Designing an antibody Fv against a Bradyrhizobium acyl carrier protein

The target, Bradyrhizobium acyl carrier protein: MTTTRDRVEQYVLDYFHRQWPSATDGTSLADDLGLDAYDIYDIGRHLRGWRGASYTPSEFAACAKVKDIVTLIFQKVHVAEG

The starting heavy (HC) and light (LC) chains, each numbered sequentially: VH: EVQLVQSGAEVKKPGASVKVSCKASGYDITKYRMYWVRQAPGQGLEWIGEIFLFLNRINFNEKFKSRATLTVDTSTSTAYLELSSLRSEDTAVYYCARGPRLNYWGQGTLVTVSS VL: DIQMTQSPSSLSASVGDRVTITCKASQNIINLLAWFQQKPGKAPKGLIYSTSNLESGVPSRFSGSGSGTDFTLTISSLQPEDFATYYCQQKARYSLTFGQGTKVEIK

The predicted pose of the binder on its target:
């Protein structure tokens, strides 16, 4: 039922829902939430280390939507578990 | 439609203070950063600071930190820059601009500081 | 503080020319580099964010590239409306800085 990607998505959305309860994976970080690149870096720091995954601020700087963060973390979790 | 409308031009003497207003419409002023940027005549752009109420953050260019105050009146959707201890080199056009990427700018407010 | 140095300070070009403006950061700024256009008497207008992403409505003749500390704005075929001053801009958590500007004038 629940895939690893589904669990990563919920983990990311739980974080965003603290401030933006209507956020979805399609939500734009800049245009919908008003976030700049350093806000996105900060979010990445708070989301770090899920299941041993690691990533850098530059990887988050490429994210435009919530789903891009999900994809980034999922890719790192997948590699760490593999 | 997002609009930022600034207060009119000011003429001040050295040592005085100025308070520039920036009335926002078309969005919730608390949910986006407001940047303040100035441009002296014939010169480039200079960041003064920013205010982001949603995350309760205010940051300043160190050059202005001791003299600049940024506030927002949410009831009127208006941001303010106050700059104290004015000098002739503070003569500039002062802009407000909305984040995250400075996509929307006010029309500018000329502040002239002369004796 | 992160300093942004643009080259050249000004240039003269003809309609149809390829124009290249460079911006050098004093420290690594990741890809957090934007480009702005400003015409006399007007507020700046965003062109490019995060090094290479065009803002909505910006013509495809504008492009951006760069790595680490060195960034480039290119106008592939200069048009009459492109005569303006161009600024690069970086944003760190606690600071935002602009380059000194590059004025593009008609030859």
């Amino acid at each position: 039922m629940t895939t690893t990607r589904d669990r990563v998505e919920q983990y990311v959305l739980d974080y965003f829902h603290r401030q933006w309860p209507s956020a979805t994976d399609g939500t734009s970080l800049a245009d919908d939430l008003g976030l700049d690149a350093y806000d996105i870096y900060d979010i990445g720091r708070h989301l770090r280390g899920w299941r041993g995954a690691s990533y850098t601020p530059s990887e988050f700087a490429a994210c435009a939507k919530v789903k891009d963060i999900v994809t980034l973390i999922f890719q790192k979790v997948h590699v760490a578990e593999g | 439609e997002v609009q930022l409308v600034q207060s009119g031009a000011e003429v001040k003497k050295p040592g005085a203070s100025v308070k520039v207003s920036c009335k926002a419409s078309g969005y919730d002023i608390t949910k986006y950063r407001m940047y303040w940027v100035r441009q002296a005549p014939g010169q480039g752009l200079e960041w003064i600071g920013e205010i982001f109420l949603f995350l309760n953050r205010i940051n300043f260019n160190e050059k202005f930190k001791s003299r600049a105050t940024l506030t927002v009146d949410t009831s009127t959707s208006t941001a303010y820059l106050e700059l104290s201890s004015l000098r002739s080199e503070d003569t500039a056009v002062y802009y407000c601009a909305r984040g995250p990427r400075l996509n929307y700018w006010g029309q500018g407010t000329l502040v002239t500081v002369s004796s | 503080d992160i300093q942004m140095t643009q080259s050249p300070s000004s240039l003269s070009a003809s309609v149809g020319d390829r124009v290249t403006i460079t911006c050098k950061a004093s420290q690594n700024i990741i890809n957090l580099l934007a480009w702005f256009q400003q015409k006399p008497g007007k507020a700046p207008k965003g062109l490019i964010y995060s090094t290479s992403n065009l803002e909505s409505g910006v013509p495809s003749r504008f492009s951006g590239s760069g790595s680490g500390t060195d960034f480039t704005l290119t106008i592939s075929s200069l048009q009459p409306e492109d005569f303006a001053t161009y600024y690069c801009q970086q944003k760190a958590r606690y600071s935002l800085t602009f380059g000194q500007g590059t004025k593009v004038e008609i030859k």

Every structure and binding effect described here is computed rather than measured.

1. Q: Suppose HC Y32F+F54S were present. Would the starting design become a poorer predicted binder?

A: No, a better one, and this variant becomes the current lead. In CDR-H1, HC F32 gives up tyrosine's hydrogen bond to the target's D31 backbone and rests against D31 and G34. In CDR-H2, HC S54 trades packing on target Q19 and W20 for a backbone hydrogen bond to Q19. HC F52 also gains contact with G34, and HC L55 with W20. Either replacement could be responsible.

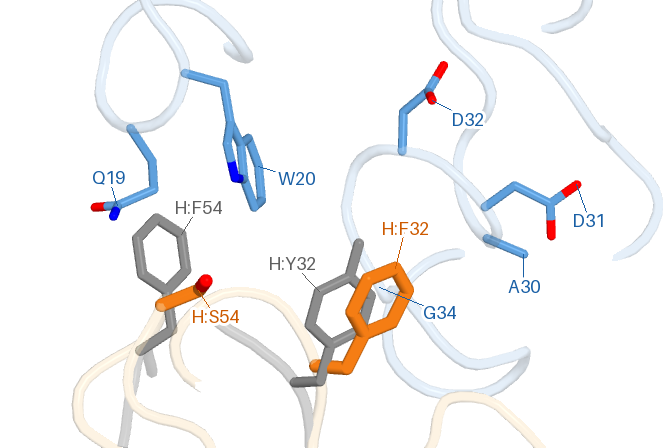
HC Y32F+F54S near target Q19, W20, D31 and G34, with old side chains gray, new ones orange and target residues blue. Throughout, dashed lines are the polar contacts of just the one model drawn; the description keeps to bonds found in a majority of the models.

2. Q: Does HC F52H+P100H raise, lower or preserve predicted binding?

A: It lowers it sharply. In the lead, HC F52 of CDR-H2 lies against target G34 and L35, while HC P100 of CDR-H3 covers A30, G34, L35 and D36. The variant yields no reliable bound structure. Polar histidines may suit this close packing poorly, but their effects cannot be separated.

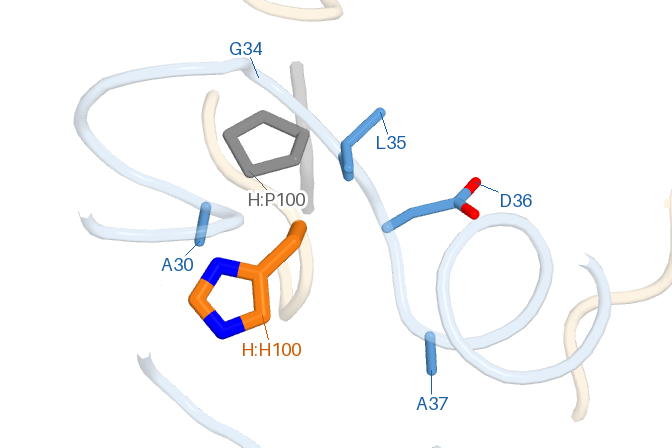
HC P100H beside target A30, G34, L35 and D36.

3. Q: What is the net effect on predicted binding of HC P100E + LC K91V?

A: A large loss, again without a dependable model of the complex. Valine cannot make the salt bridge that LC K91, in CDR-L3, forms with target D36, and glutamate would bring a negative charge near that same aspartate. Both are plausible causes.

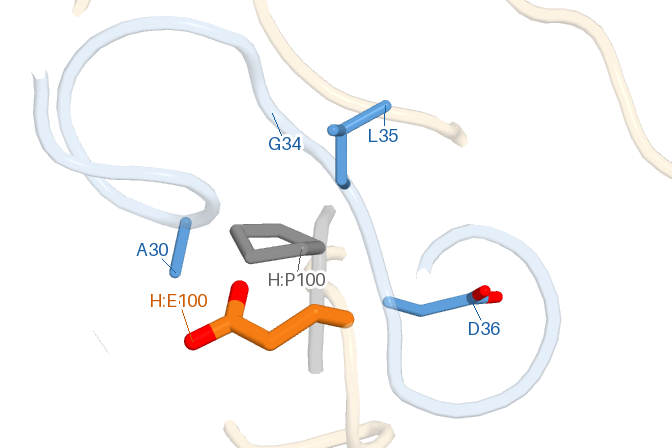
HC P100E beside target G34, L35 and D36.

4. Q: Where does the LC L32Y variant land relative to the current lead?

A: Below it in predicted binding. The CDR-L1 leucine touches target A37. Tyrosine keeps that contact, reaches A61 and hydrogen-bonds to the P57 backbone, while LC R93 gains contact with target Y38. These added contacts do not explain the loss.

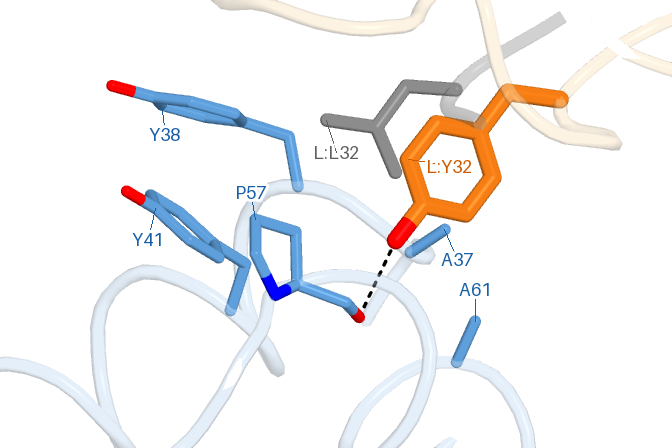
LC L32Y among target A37, P57 and A61.

5. Q: Suppose LC L32F were present instead. Would predicted binding be poorer?

A: No, better, and this variant takes the lead. LC F32 extends leucine's contact with target A37 to Y38 and Y41. Since tyrosine fared worse, this helical patch seems to favor a plain aromatic ring. A hydroxyl may draw the ring away from the target's two tyrosines.

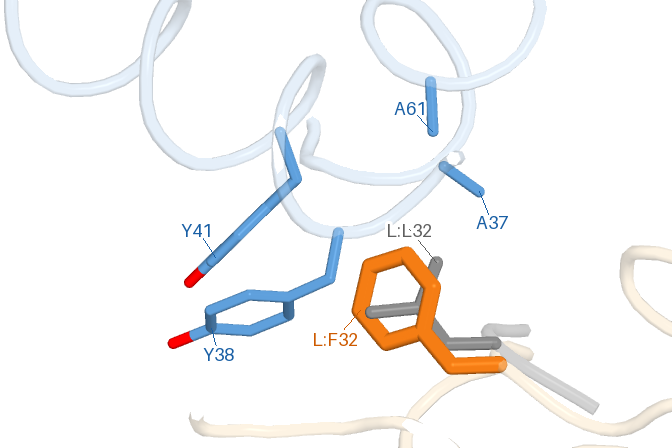
LC L32F among target A37, Y38 and Y41.

6. Q: Does HC F32Y raise, lower or preserve predicted binding?

A: It lowers it. The restored tyrosine hydrogen-bonds to the target's D31 backbone and still touches G34, but no longer packs against D31. HC K31 picks up contact with target D32. The new bond may not repay the cost of stripping water from its partners.

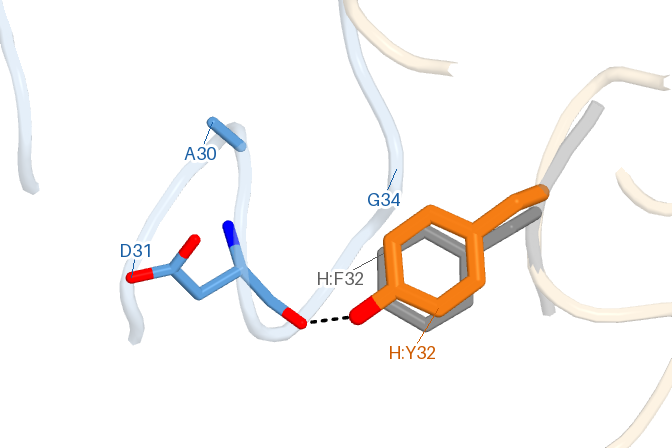
HC F32Y near target D31 and G34.

7. Q: What is the net effect on predicted binding of HC F32Y+P100A?

A: A large loss. HC Y32 makes the same contacts as in variant 6, while HC A100 touches only target D36, abandoning A30, G34 and L35. F32Y alone costs less, so the extra damage points to P100A. Proline's compact ring probably fills this spot and may also hold CDR-H3 in shape.

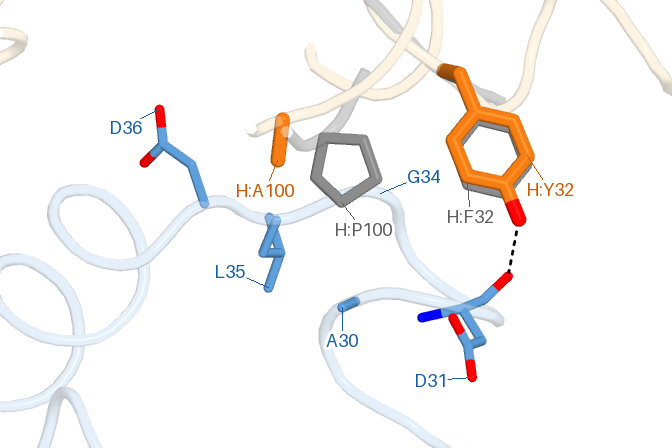
HC F32Y+P100A beside target A30, D31, G34, L35 and D36.

8. Q: Where does the HC F52W+S54Y variant land relative to the current lead?

A: Above it in predicted binding, so both replacements are carried forward. HC W52 covers target G34 and L35, as phenylalanine did. HC Y54 hydrogen-bonds to the Q19 backbone and adds packing against Q19 and W20, which serine lacked. LC R93 also gains contact with target Y38 and a salt bridge to D42. Broader aromatic surfaces may help, though neither replacement is tested alone.

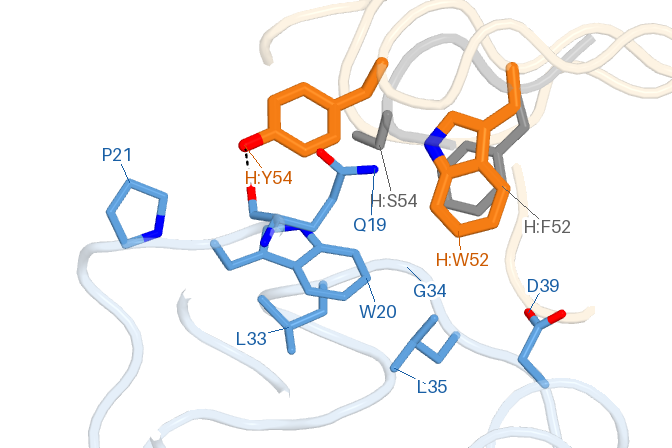
HC F52W+S54Y near target Q19, W20, G34 and L35.

9. Q: Suppose HC F32Y+N103A were present. Would the lead become a poorer predicted binder?

A: No, about as good as before, and the lead is kept. HC Y32 adds its hydrogen bond to the target's D31 backbone while still lying against D31 and G34. HC position 103, in CDR-H3, makes no lasting target contact as either residue. HC P100 loses touch with target L35 at no evident net cost.

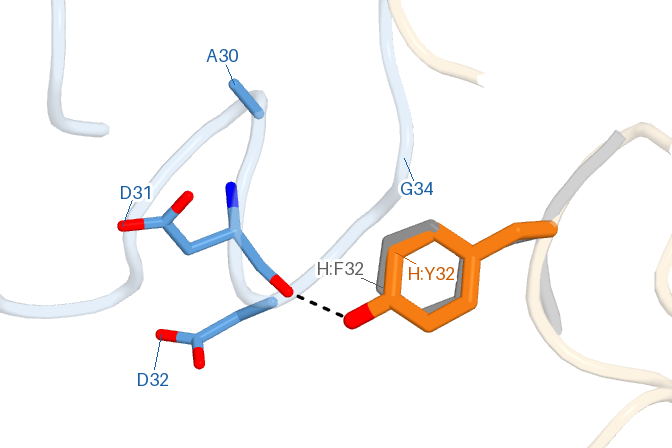
HC F32Y near target A30, D31, D32 and G34.

10. Q: Does HC F32Y + LC A92G raise, lower or preserve predicted binding?

A: It roughly preserves it, and neither replacement is adopted. HC Y32 behaves as in variant 9. LC position 92, in CDR-L3, only grazes target Y38 as alanine or glycine, so the methyl group probably contributes little.

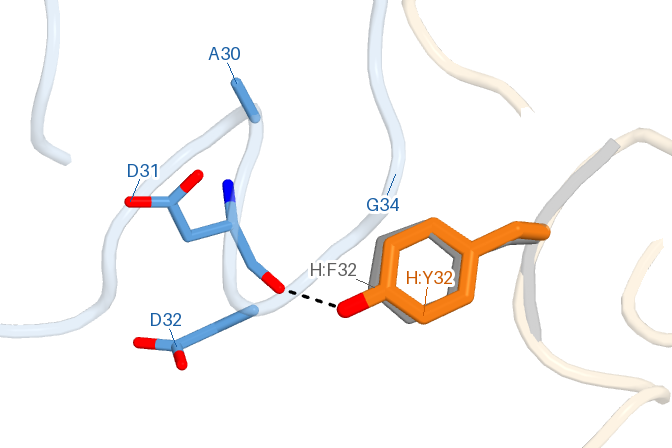
HC F32Y alongside target D31, D32 and G34.

11. Q: What is the net effect on predicted binding of HC F32Y alone, in the current lead?

A: Essentially none, so HC F32 stays. Tyrosine again swaps packing on target D31 for a hydrogen bond to its backbone. HC K31 touches target D32, and LC R93 approaches the like-charged target R45. The same replacement hurt in variant 6, so its cost seems to depend on the rest of the binder.

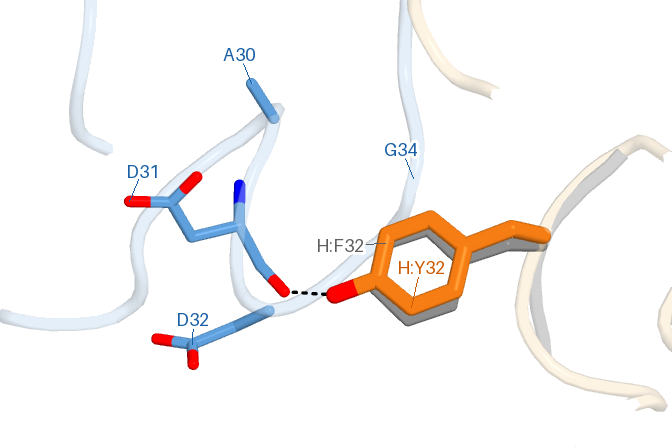
HC F32Y with target D31 and G34 nearby.

12. Q: Where does the LC R93Q variant land relative to the current lead?

A: On par in predicted binding, leaving the lead unchanged. The CDR-L3 arginine lies against target Y38 and pairs with D42, whereas glutamine merely brushes Y38. That salt bridge appears dispensable, perhaps because water competes for both charges.

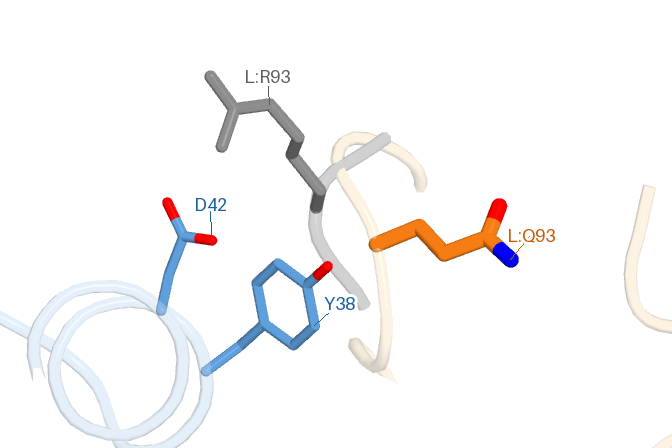
LC R93Q near target Y38 and D42.

13. Q: Suppose HC P100Y + LC K91R were present. Would predicted binding be poorer?

A: Yes, much poorer. LC R91 keeps the salt bridge to target D36, but HC Y100 touches only A30 and D36, losing G34 and L35. HC F32 also loses its packing on target D31, and HC Y54 on Q19. The bulky tyrosine may push the HC loops out of place, though K91R could share the blame.

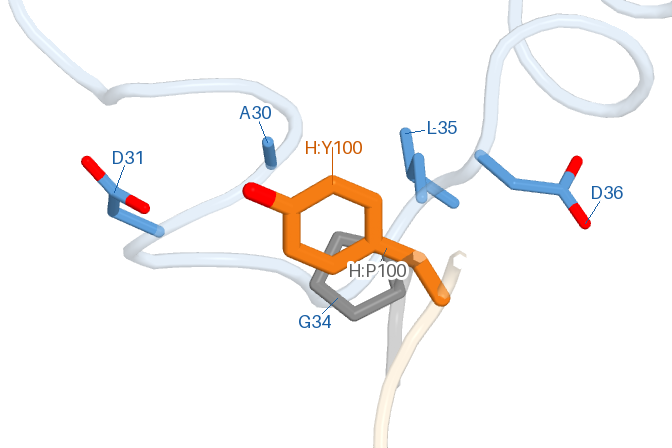
HC P100Y beside target A30, G34, L35 and D36.

14. Q: Does HC W52F + LC I30Y raise, lower or preserve predicted binding?

A: It lowers it. HC F52 keeps target G34 but loses L35. In CDR-L1, LC I30 touches target Y41 and P57, whereas tyrosine reaches only P57. LC F32 also loses target Y38, and LC R93 its bridge to D42, although HC Y54 gains a backbone hydrogen bond to Q19. Thinner packing on either chain could account for the drop.

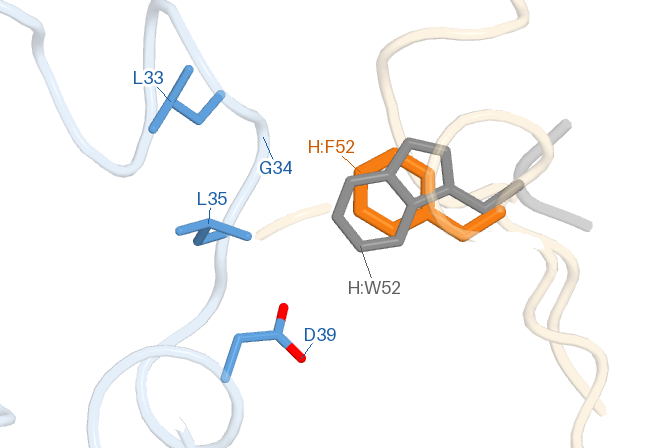
HC W52F near target L33, G34 and L35.

15. Q: What is the net effect on predicted binding of HC K31S + LC S50R?

A: Little or none, so the lead stands. HC position 31, in CDR-H1, only skims target L33 as lysine, and L33 and G34 as serine. In CDR-L2, LC R50 turns faint contacts with target A37 and A61 into packing and adds A62. LC F32 also reaches A61, while LC R93 nears target R45. The alanines offer arginine no charged partner, which may limit the benefit.

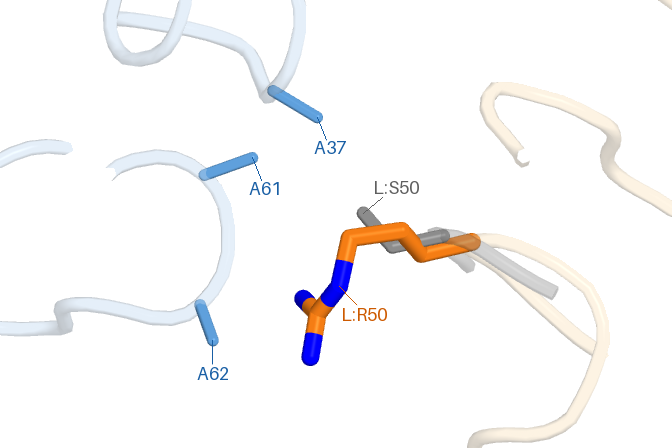
LC S50R near target A37, A61 and A62.

16. Q: Where does the HC R33Y variant land relative to the current lead?

A: Level with it in predicted binding, and the replacement is not kept. The CDR-H1 arginine forms salt bridges with target D36 and D39 and hydrogen-bonds to the G34 backbone. Tyrosine makes just a hydrogen bond to D39, while HC W52 gains contact with target L33. A positive charge seems optional here, even beside two aspartates.

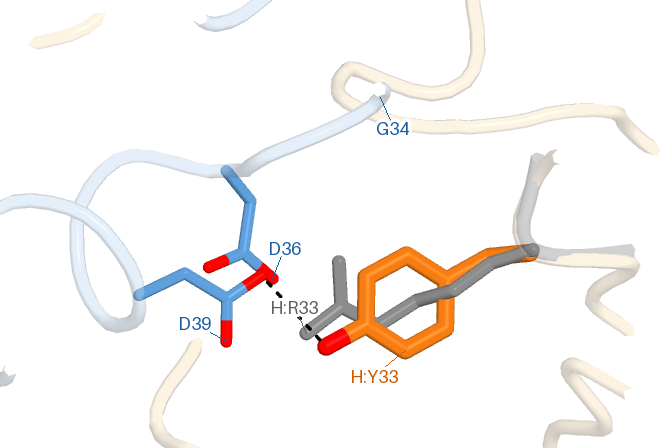
HC R33Y near target G34, D36 and D39.

The best design overall is variant 8, which differs from the start by HC Y32F+F52W+F54Y + LC L32F. It is predicted to bind far better than the starting design, and its modelled interface is moderately confident.

Its sequences: VH: EVQLVQSGAEVKKPGASVKVSCKASGYDITKFRMYWVRQAPGQGLEWIGEIWLYLNRINFNEKFKSRATLTVDTSTSTAYLELSSLRSEDTAVYYCARGPRLNYWGQGTLVTVSS VL: DIQMTQSPSSLSASVGDRVTITCKASQNIINFLAWFQQKPGKAPKGLIYSTSNLESGVPSRFSGSGSGTDFTLTISSLQPEDFATYYCQQKARYSLTFGQGTKVEIK

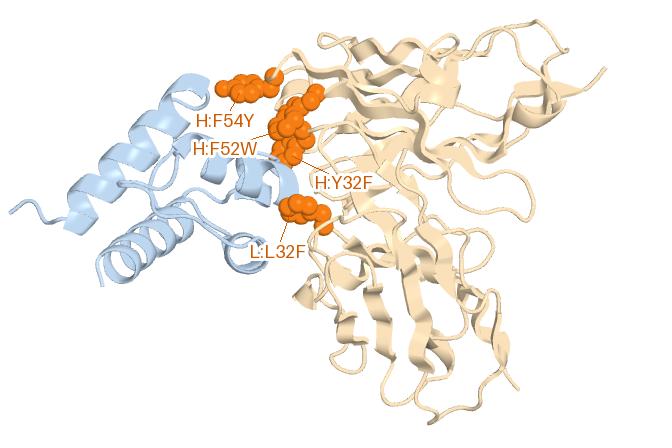
The final complex, with the target pale blue, the binder pale orange and side chains that differ from the start as orange spheres.

For this target, the predictions favor close packing around its G34–D36 loop, especially by proline at HC 100. Every variant replacing that proline fares far worse, though each carries a second replacement. They also favor HC W52 against target G34 and L35 together with HC Y54 against Q19 and W20, where HC L55 also rests. At HC 32, phenylalanine matches or beats tyrosine. On the LC, the preference is phenylalanine at 32 against target A37, Y38 and Y41, with isoleucine the safer choice at 30.

A positive side chain at LC 91 is worth keeping opposite target D36, although its role is never isolated. The salt bridges from HC R33 and LC R93 each appear expendable. The predictions argue against replacing HC P100, against tyrosine at LC 32, and against assuming that an extra hydrogen bond or contact means tighter binding.